The target was a peptidyl-prolyl cis-trans isomerase, an enzyme that speeds rotation about the peptide bond preceding proline.

Target sequence: MTAILHTNKGDITIEFFEAQAPNTVANFVKLAGEGFYDGTKFHRVIKGFMIQGGDPLTKDESKMDLWGTGGPGYKFADELGEGNKNNKNDIGTISMANAGPNTNGSQFFINVASNNFLDGKHTVFGRVTAGMDTIMSIENTATDENDRPKSPVVINSITLP

Starting binder, a three-helix design of 63 residues: DEKENDEEQAEFLAKKLAKKAKKMGLTNPEEEVEEFLGGVGSAKQNKEFFNMILDFLKEALKQ

Folding the sequences together gives this model.
Amino acid sequence: MTAILHTNKGDITIEFFEAQAPNTVANFVKLAGEGFYDGTKFHRVIKGFMIQGGDPLTKDESKMDLWGTGGPGYKFADELGEGNKNNKNDIGTISMANAGPNTNGSQFFINVASNNFLDGKHTVFGRVTAGMDTIMSIENTATDENDRPKSPVVINSITLP
Amino acid sequence: DEKENDEEQAEFLAKKLAKKAKKMGLTNPEEEVEEFLGGVGSAKQNKEFFNMILDFLKEALKQ
Repeated sequence: MTAILHTNKGDITIEFFEAQAPNTVANFVKLAGEGFYDGTKFHRVIKGFMIQGGDPLTKDESKMDLWGTGGPGYKFADELGEGNKNNKNDIGTISMANAGPNTNGSQFFINVASNNFLDGKHTVFGRVTAGMDTIMSIENTATDENDRPKSPVVINSITLP
Repeated sequence: DEKENDEEQAEFLAKKLAKKAKKMGLTNPEEEVEEFLGGVGSAKQNKEFFNMILDFLKEALKQ
């Protein structure tokens, strides 16, 4: 199954690992289909590491000091290791951000480097199949001292099949 | 070597963080690493990687 993230920098196509991370994929697809991610930002961009988004608080610029703390109001279990053979944070993979074991919510990151030290610690649930040029454009955007893009990078909508 | 790539990435990230910390006048390396990693590779999940970054950061701040 695939999704297209329509950003103000271009489109990103993700192919999901639904066999390896079924609950994580189902959560992302449910949130996307509800419009949960519409208007959220890639609020943390660290060149050579990853780009991070999916926080609903990022829709509200008056809450900028709270960006990174938001989620969907629930947490769910990791899908790691023995159950997820694709749990490798290679360049172009999409993974769940968290606040420790089994604290997945809505925030995710896309690896722009091989971050294999994260393997077994963050659920990897898909890979970019188109729009790596969009990913690199986001990676190279100017950022402030808190790694926030100076010009907002916005997910306008997500197309599901 | 699998650890060689991890050490190179940890050193890279630590140098970026040292540059930010010096520019902003930040003086607590452990707090800076934790805030920098945020929800990606935090100490609660990945103590080994956290400590690699922290060690490189402390070294970079001496320069």

The target's site combined hydrophobic residues (I46, F49, M50, F109, F117, L118) with polar R44 and Q52 and loops carrying G48, N98, N115, H122 and E145. All structures and outcomes here are computed predictions, plausible but untested by experiment. Each step mutated the template, the best design so far, and only improvements were carried forward.

## Step 1: positions 5 and 37

N to L at position 5 came with L to R at position 37. N5 had grazed target S114 and N116, while L37's backbone hydrogen-bonded to target R44. The result was a probable impairment. No reliable pose emerged to explain it.

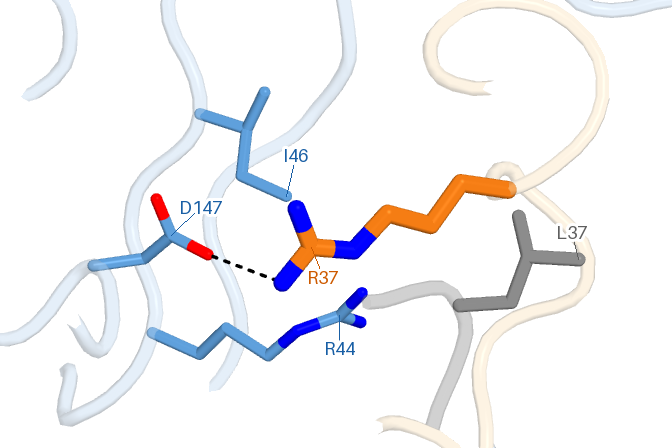
L to R at position 37 near target R44, I46 and D147, with the old side chain gray, the new orange and target residues blue. These views use one predicted model apiece and draw its polar contacts as dashes; some don't hold up in repeat predictions, and the text doesn't count them.

## Step 2: positions 12 and 38

F to T at position 12 replaced a ring lying against target G48, and G to A at position 38 enlarged a residue brushing target R44. The variant was predicted to engage less strongly than the template. Its placement was uncertain, though lost packing or crowding could be responsible.

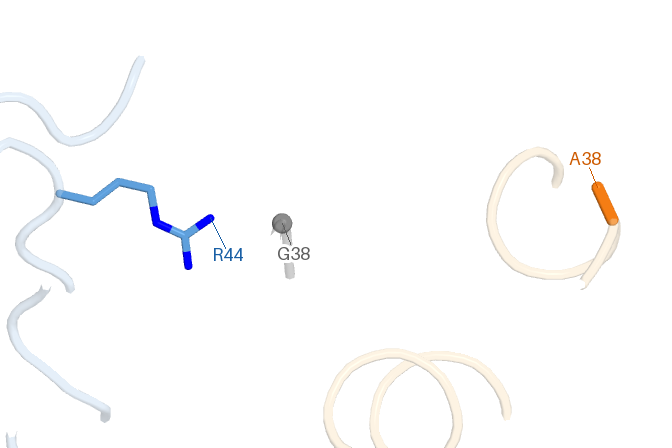
G to A at position 38, overlaid on the earlier pose beside target R44.

## Step 3: positions 6 and 13

D to F at position 6 and L to R at position 13 changed residues resting on target F117 and F49, respectively. Affinity was expected to decrease. The binder found no dependable pose, perhaps because a charge now faced a hydrophobic patch.

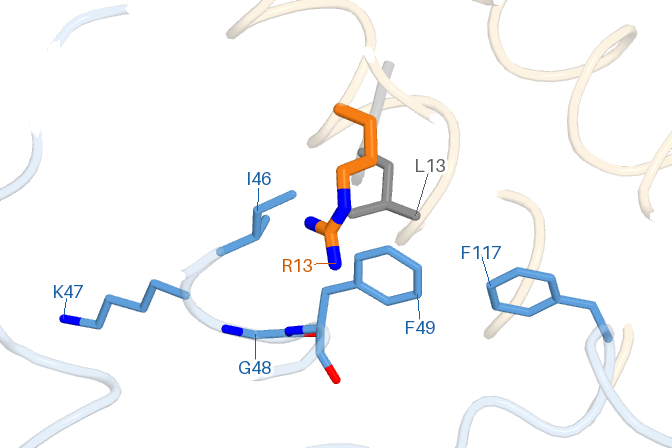
L to R at position 13 near target I46, F49 and F117.

## Step 4: positions 36 and 49

F to Y at position 36 accompanied F to L at position 49. F36 had touched target I46 and bonded through its backbone to R44, while the binder's F49 met target F117. The variant was modelled as a compromised binder. Without a trustworthy pose, the cause stayed open.

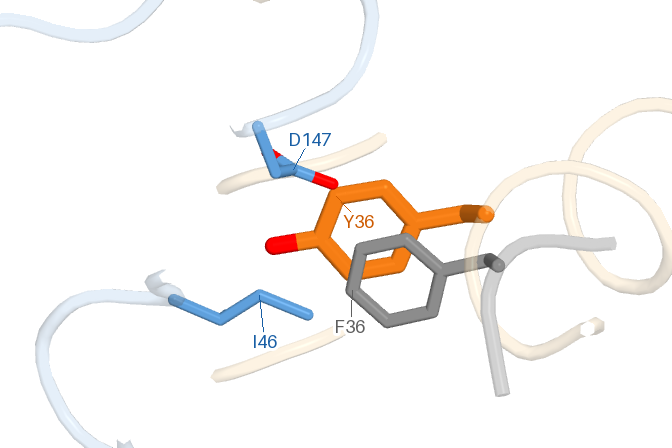
F to Y at position 36 near target I46 and D147.

## Step 5: positions 9 and 40

The mutations were Q to R at position 9, in helix 1, and V to I at position 40, in helix 2. Q9 had hydrogen-bonded to target N115 and the G48 backbone and touched F117. V40 sat against target F49, M50, F109 and L118. Predicted binding improved greatly, making this the template.

R9 kept glutamine's contacts and also reached the target's S114 backbone. I40 lay against target F109, L118 and H122 and took over binder G39's backbone bond to N98. Binder K16 gained a bond to the target's K47 backbone. A longer hydrogen-bond donor and a fuller pocket may both have helped, but neither was tested alone.

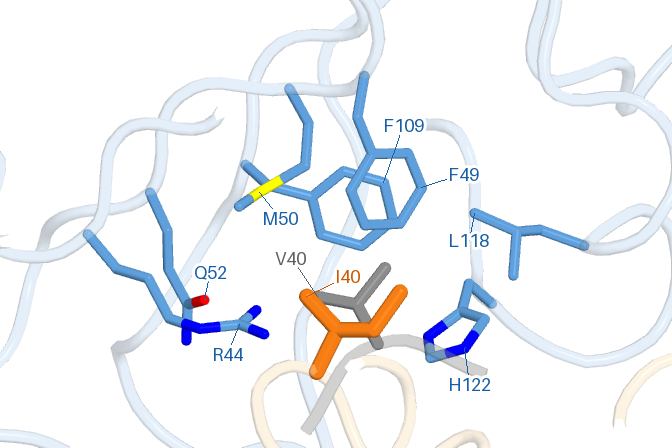
V to I at position 40 among target F49, M50, F109, L118 and H122.

## Step 6: positions 24 and 26

M to L at position 24 altered a helix 1 contact with target E145, and L to K at position 26 altered a loop residue with no lasting contact. The computed verdict was beneficial, and both joined the template. L24 still touched E145, and binder K20 now packed there too. Added positive charge may have suited this acidic target loop.

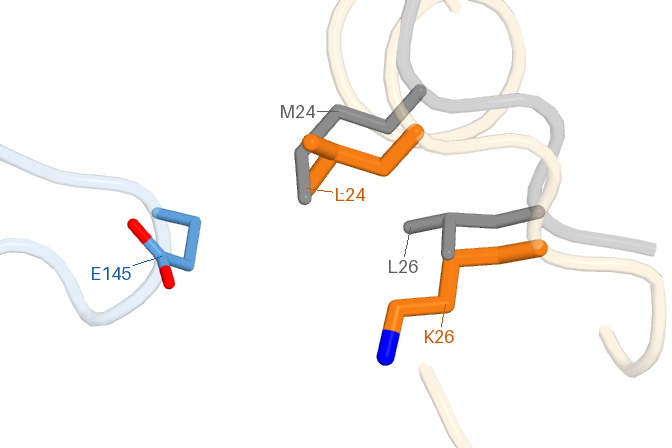
M to L at position 24 and L to K at position 26, with target E145.

## Step 7: positions 6 and 16

D to N at position 6 came with K to H at position 16. D6 had leaned on target F117, and K16 bonded to the target's K47 backbone. A large impairment was probable. N6 kept its contact, but H16 disengaged and binder R9 lost target S114, suggesting a disturbed helix 1.

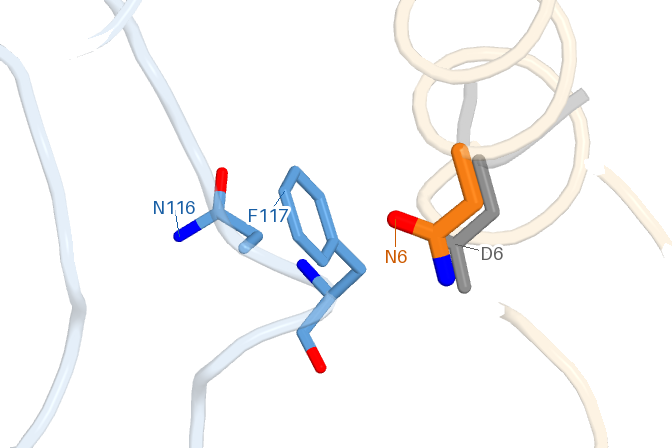
D to N at position 6 near target N116 and F117.

## Step 8: positions 5 and 16

N to Q at position 5, which had no stable contact, accompanied K to H at position 16, again replacing target K47's partner. Modelled engagement was far weaker than the template's. H16 touched target I46, and binder K20 stopped packing against E145. Histidine, shared with step 7, was the likelier culprit, though the mechanism was unclear.

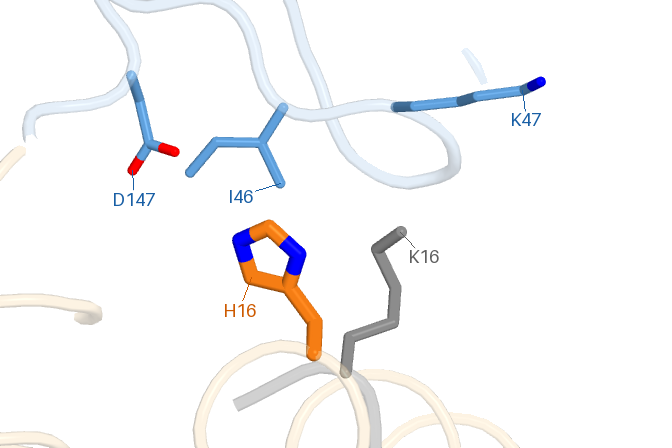
K to H at position 16 near target I46, K47 and D147.

## Step 9: positions 1 and 53

D to S at position 1 and I to M at position 53, in helix 3, changed residues without persistent target contacts. Affinity was predicted to increase, and both entered the template. Neither new residue engaged the target, so contacts did not explain the gain. Binder K16 even lost its bond to target K47, which was apparently dispensable.

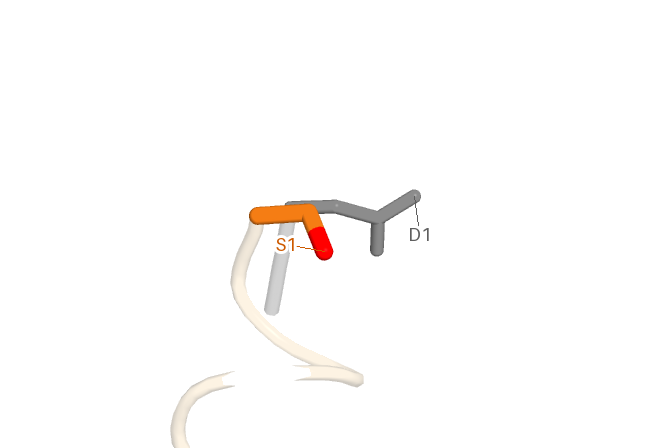
D to S at position 1, with no target residue close enough to draw.

## Step 10: positions 9 and 16

R to E at position 9 replaced the donor to target G48, S114 and N115, while K to M at position 16 changed a residue now only skimming target K47. The prediction was a badly compromised binder. E9 touched target N115 and F117 without hydrogen bonds, plausibly because a carboxylate cannot donate to backbone carbonyls.

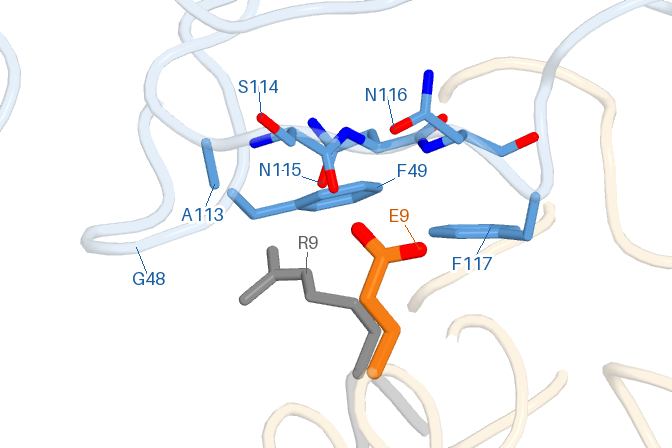
R to E at position 9 near target G48, S114, N115 and F117.

## Step 11: positions 20 and 49

K to Y at position 20 was paired with F to W at position 49. K20 had bonded to the target's E145 backbone and formed a salt bridge with D147, and binder F49 touched target F117. Predicted binding deteriorated sharply. No pose was convincing, but lost charge or excess bulk might explain the drop.

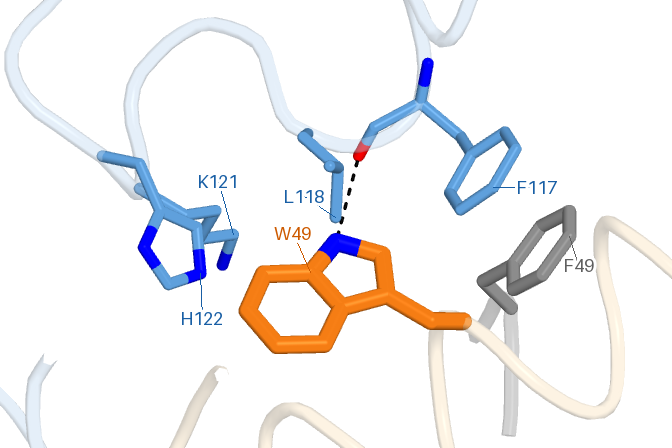
F to W at position 49 near target F117, L118, K121 and H122.

## Step 12: positions 20 and 39

K to N at position 20 shortened the partner of target E145 and D147, and G to P at position 39 changed a residue whose backbone bonded to target Q52. The computed verdict was detrimental. P39 kept that bond and touched target R44, but N20 lost contact, probably lacking lysine's reach and charge.

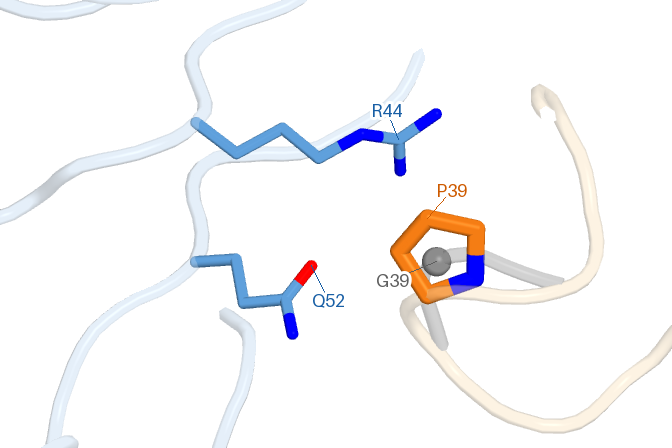
G to P at position 39 near target R44 and Q52.

## Step 13: positions 13 and 45

L to W at position 13 came with Q to Y at position 45. L13 had touched target F49 and F117. Loop residue Q45 bonded to target N98 and K121 and lay against G100. The probable impairment was large.

W13 met target I46, G48 and F49, while binder R9 lost its bonds to S114 and N115, suggesting that bulk displaced helix 1. Y45 rested on target G100 and P101 without hydrogen bonds.

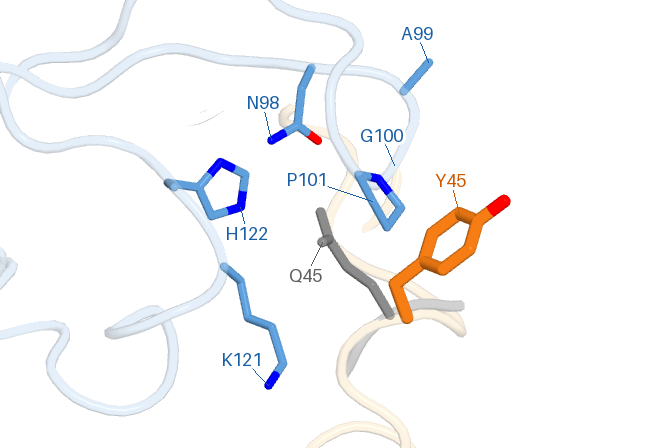
Q to Y at position 45 near target N98, G100, P101 and H122.

## Step 14: positions 12 and 45

F to T at position 12 removed the ring on target G48, and Q to Y at position 45 again replaced the partner of target N98 and K121. The variant was expected to engage less strongly than the template. T12 lost contact, and Y45 only packed against target G100, P101 and K121. Either loss could have mattered.

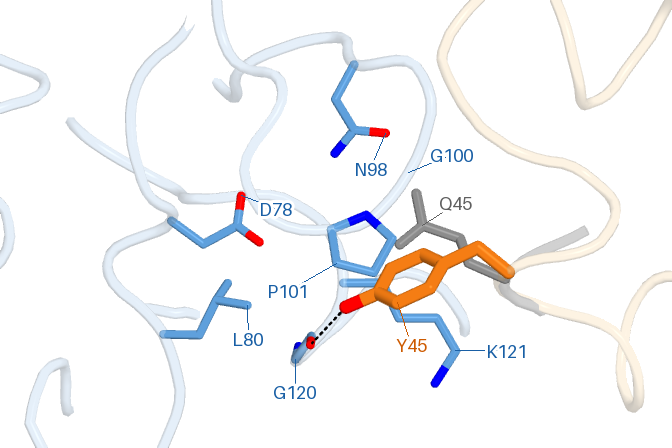
Q to Y at position 45 near target N98, G100, P101 and K121.

## Step 15: positions 9 and 49

R to L at position 9 replaced the donor to target G48, S114 and N115, and F to A at position 49 trimmed a contact with target F117. Predicted affinity fell steeply. Both new residues still touched F117, but leucine's side chain cannot hydrogen-bond and alanine buries little surface, which likely contributed.

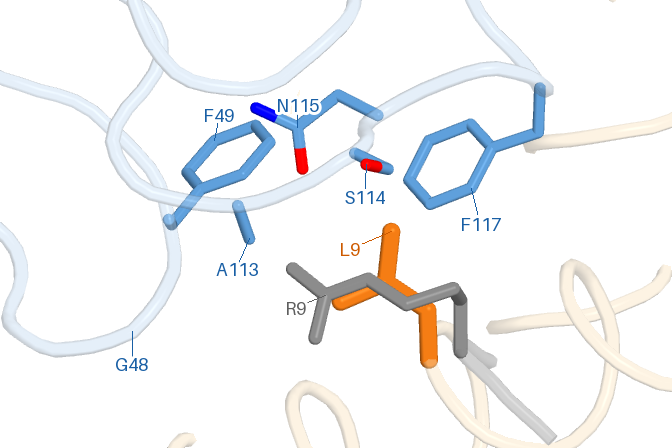
R to L at position 9 near target G48, S114, N115 and F117.

## Step 16: positions 20 and 40

K to H at position 20 changed the partner of target E145 and D147, and I to Q at position 40 changed the residue against target F109, L118 and H122. The variant was modelled as severely compromised. H20 held E145 but lost the salt bridge. Q40 added bonds to target R44, Q52 and H122, which may not have repaid the cost of burying an amide.

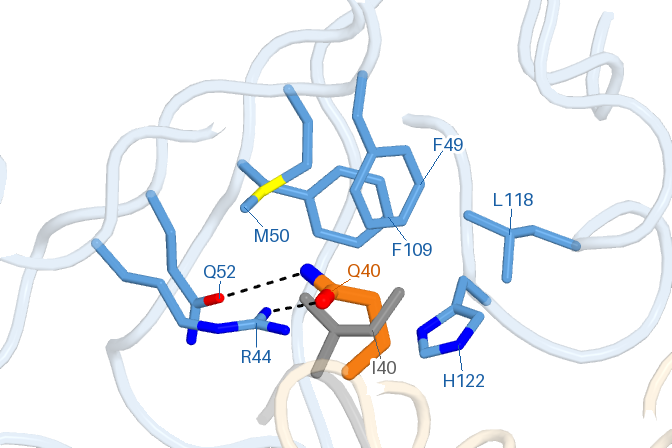
I to Q at position 40 among target R44, Q52, F109 and H122.

## Step 17: positions 9 and 45

R to L at position 9 and Q to N at position 45 replaced side chains bonded to target G48, S114 and N115 and to target N98, respectively. Computed binding deteriorated greatly. L9 offered only packing, and N45 kept just its backbone bond to target K121, presumably being too short to reach N98.

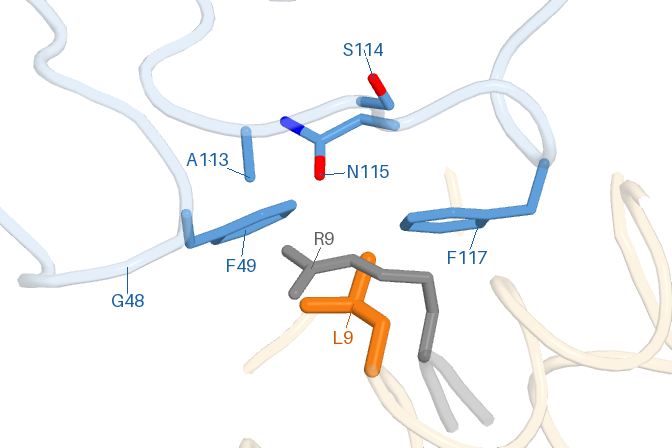
R to L at position 9 beside target G48, S114 and N115.

## Step 18: positions 40 and 46

I to A at position 40 shrank the residue against target F109, L118 and H122, and N to S at position 46 shortened a loop residue bonded to the target's F117 backbone. The predicted verdict was strongly detrimental. The binder could not be placed reliably, possibly because the pocket was underfilled.

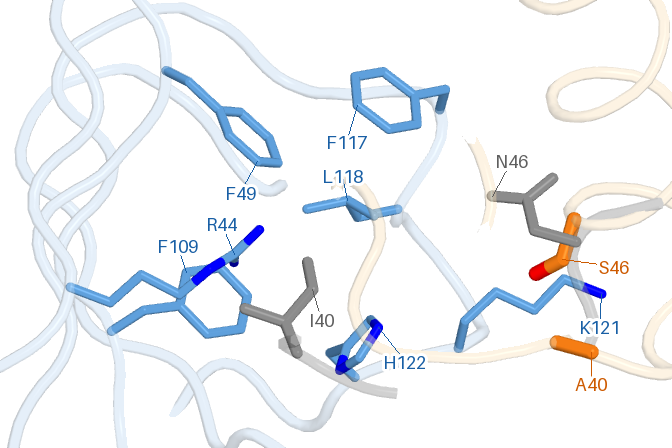
I to A at position 40 and N to S at position 46, overlaid on the earlier pose near target F109, F117, L118 and H122.

## What the target wants

The best design came from step 9 and was predicted to bind far better than the start. It carried S1, R9, L24, K26, I40 and M53.

Final sequence: SEKENDEERAEFLAKKLAKKAKKLGKTNPEEEVEEFLGGIGSAKQNKEFFNMMLDFLKEALKQ

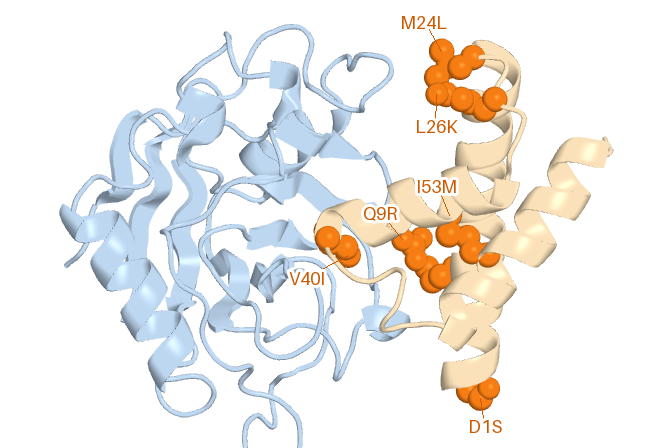
The final complex, with the target pale blue, the binder pale orange and side chains differing from the start as orange spheres.

Because mutations came in pairs, individual preferences are inferences. The predictions favored arginine at binder position 9, donating hydrogen bonds to target G48, S114 and N115, and a branched hydrophobe such as isoleucine at 40, against target F109, L118 and H122. They also favored lysine at 20 for target E145 and D147, and glutamine at 45 for target N98. Binder F12, L13, F36 and F49 supplied the surrounding hydrophobic packing.

Designs fared worse with an acidic or aliphatic residue at 9, a small or polar one at 40, histidine at 16, or replacements for K20, Q45 or those packing residues. The predictions favored preserving these side chains' reach and fit over adding bulk or burying new polar groups.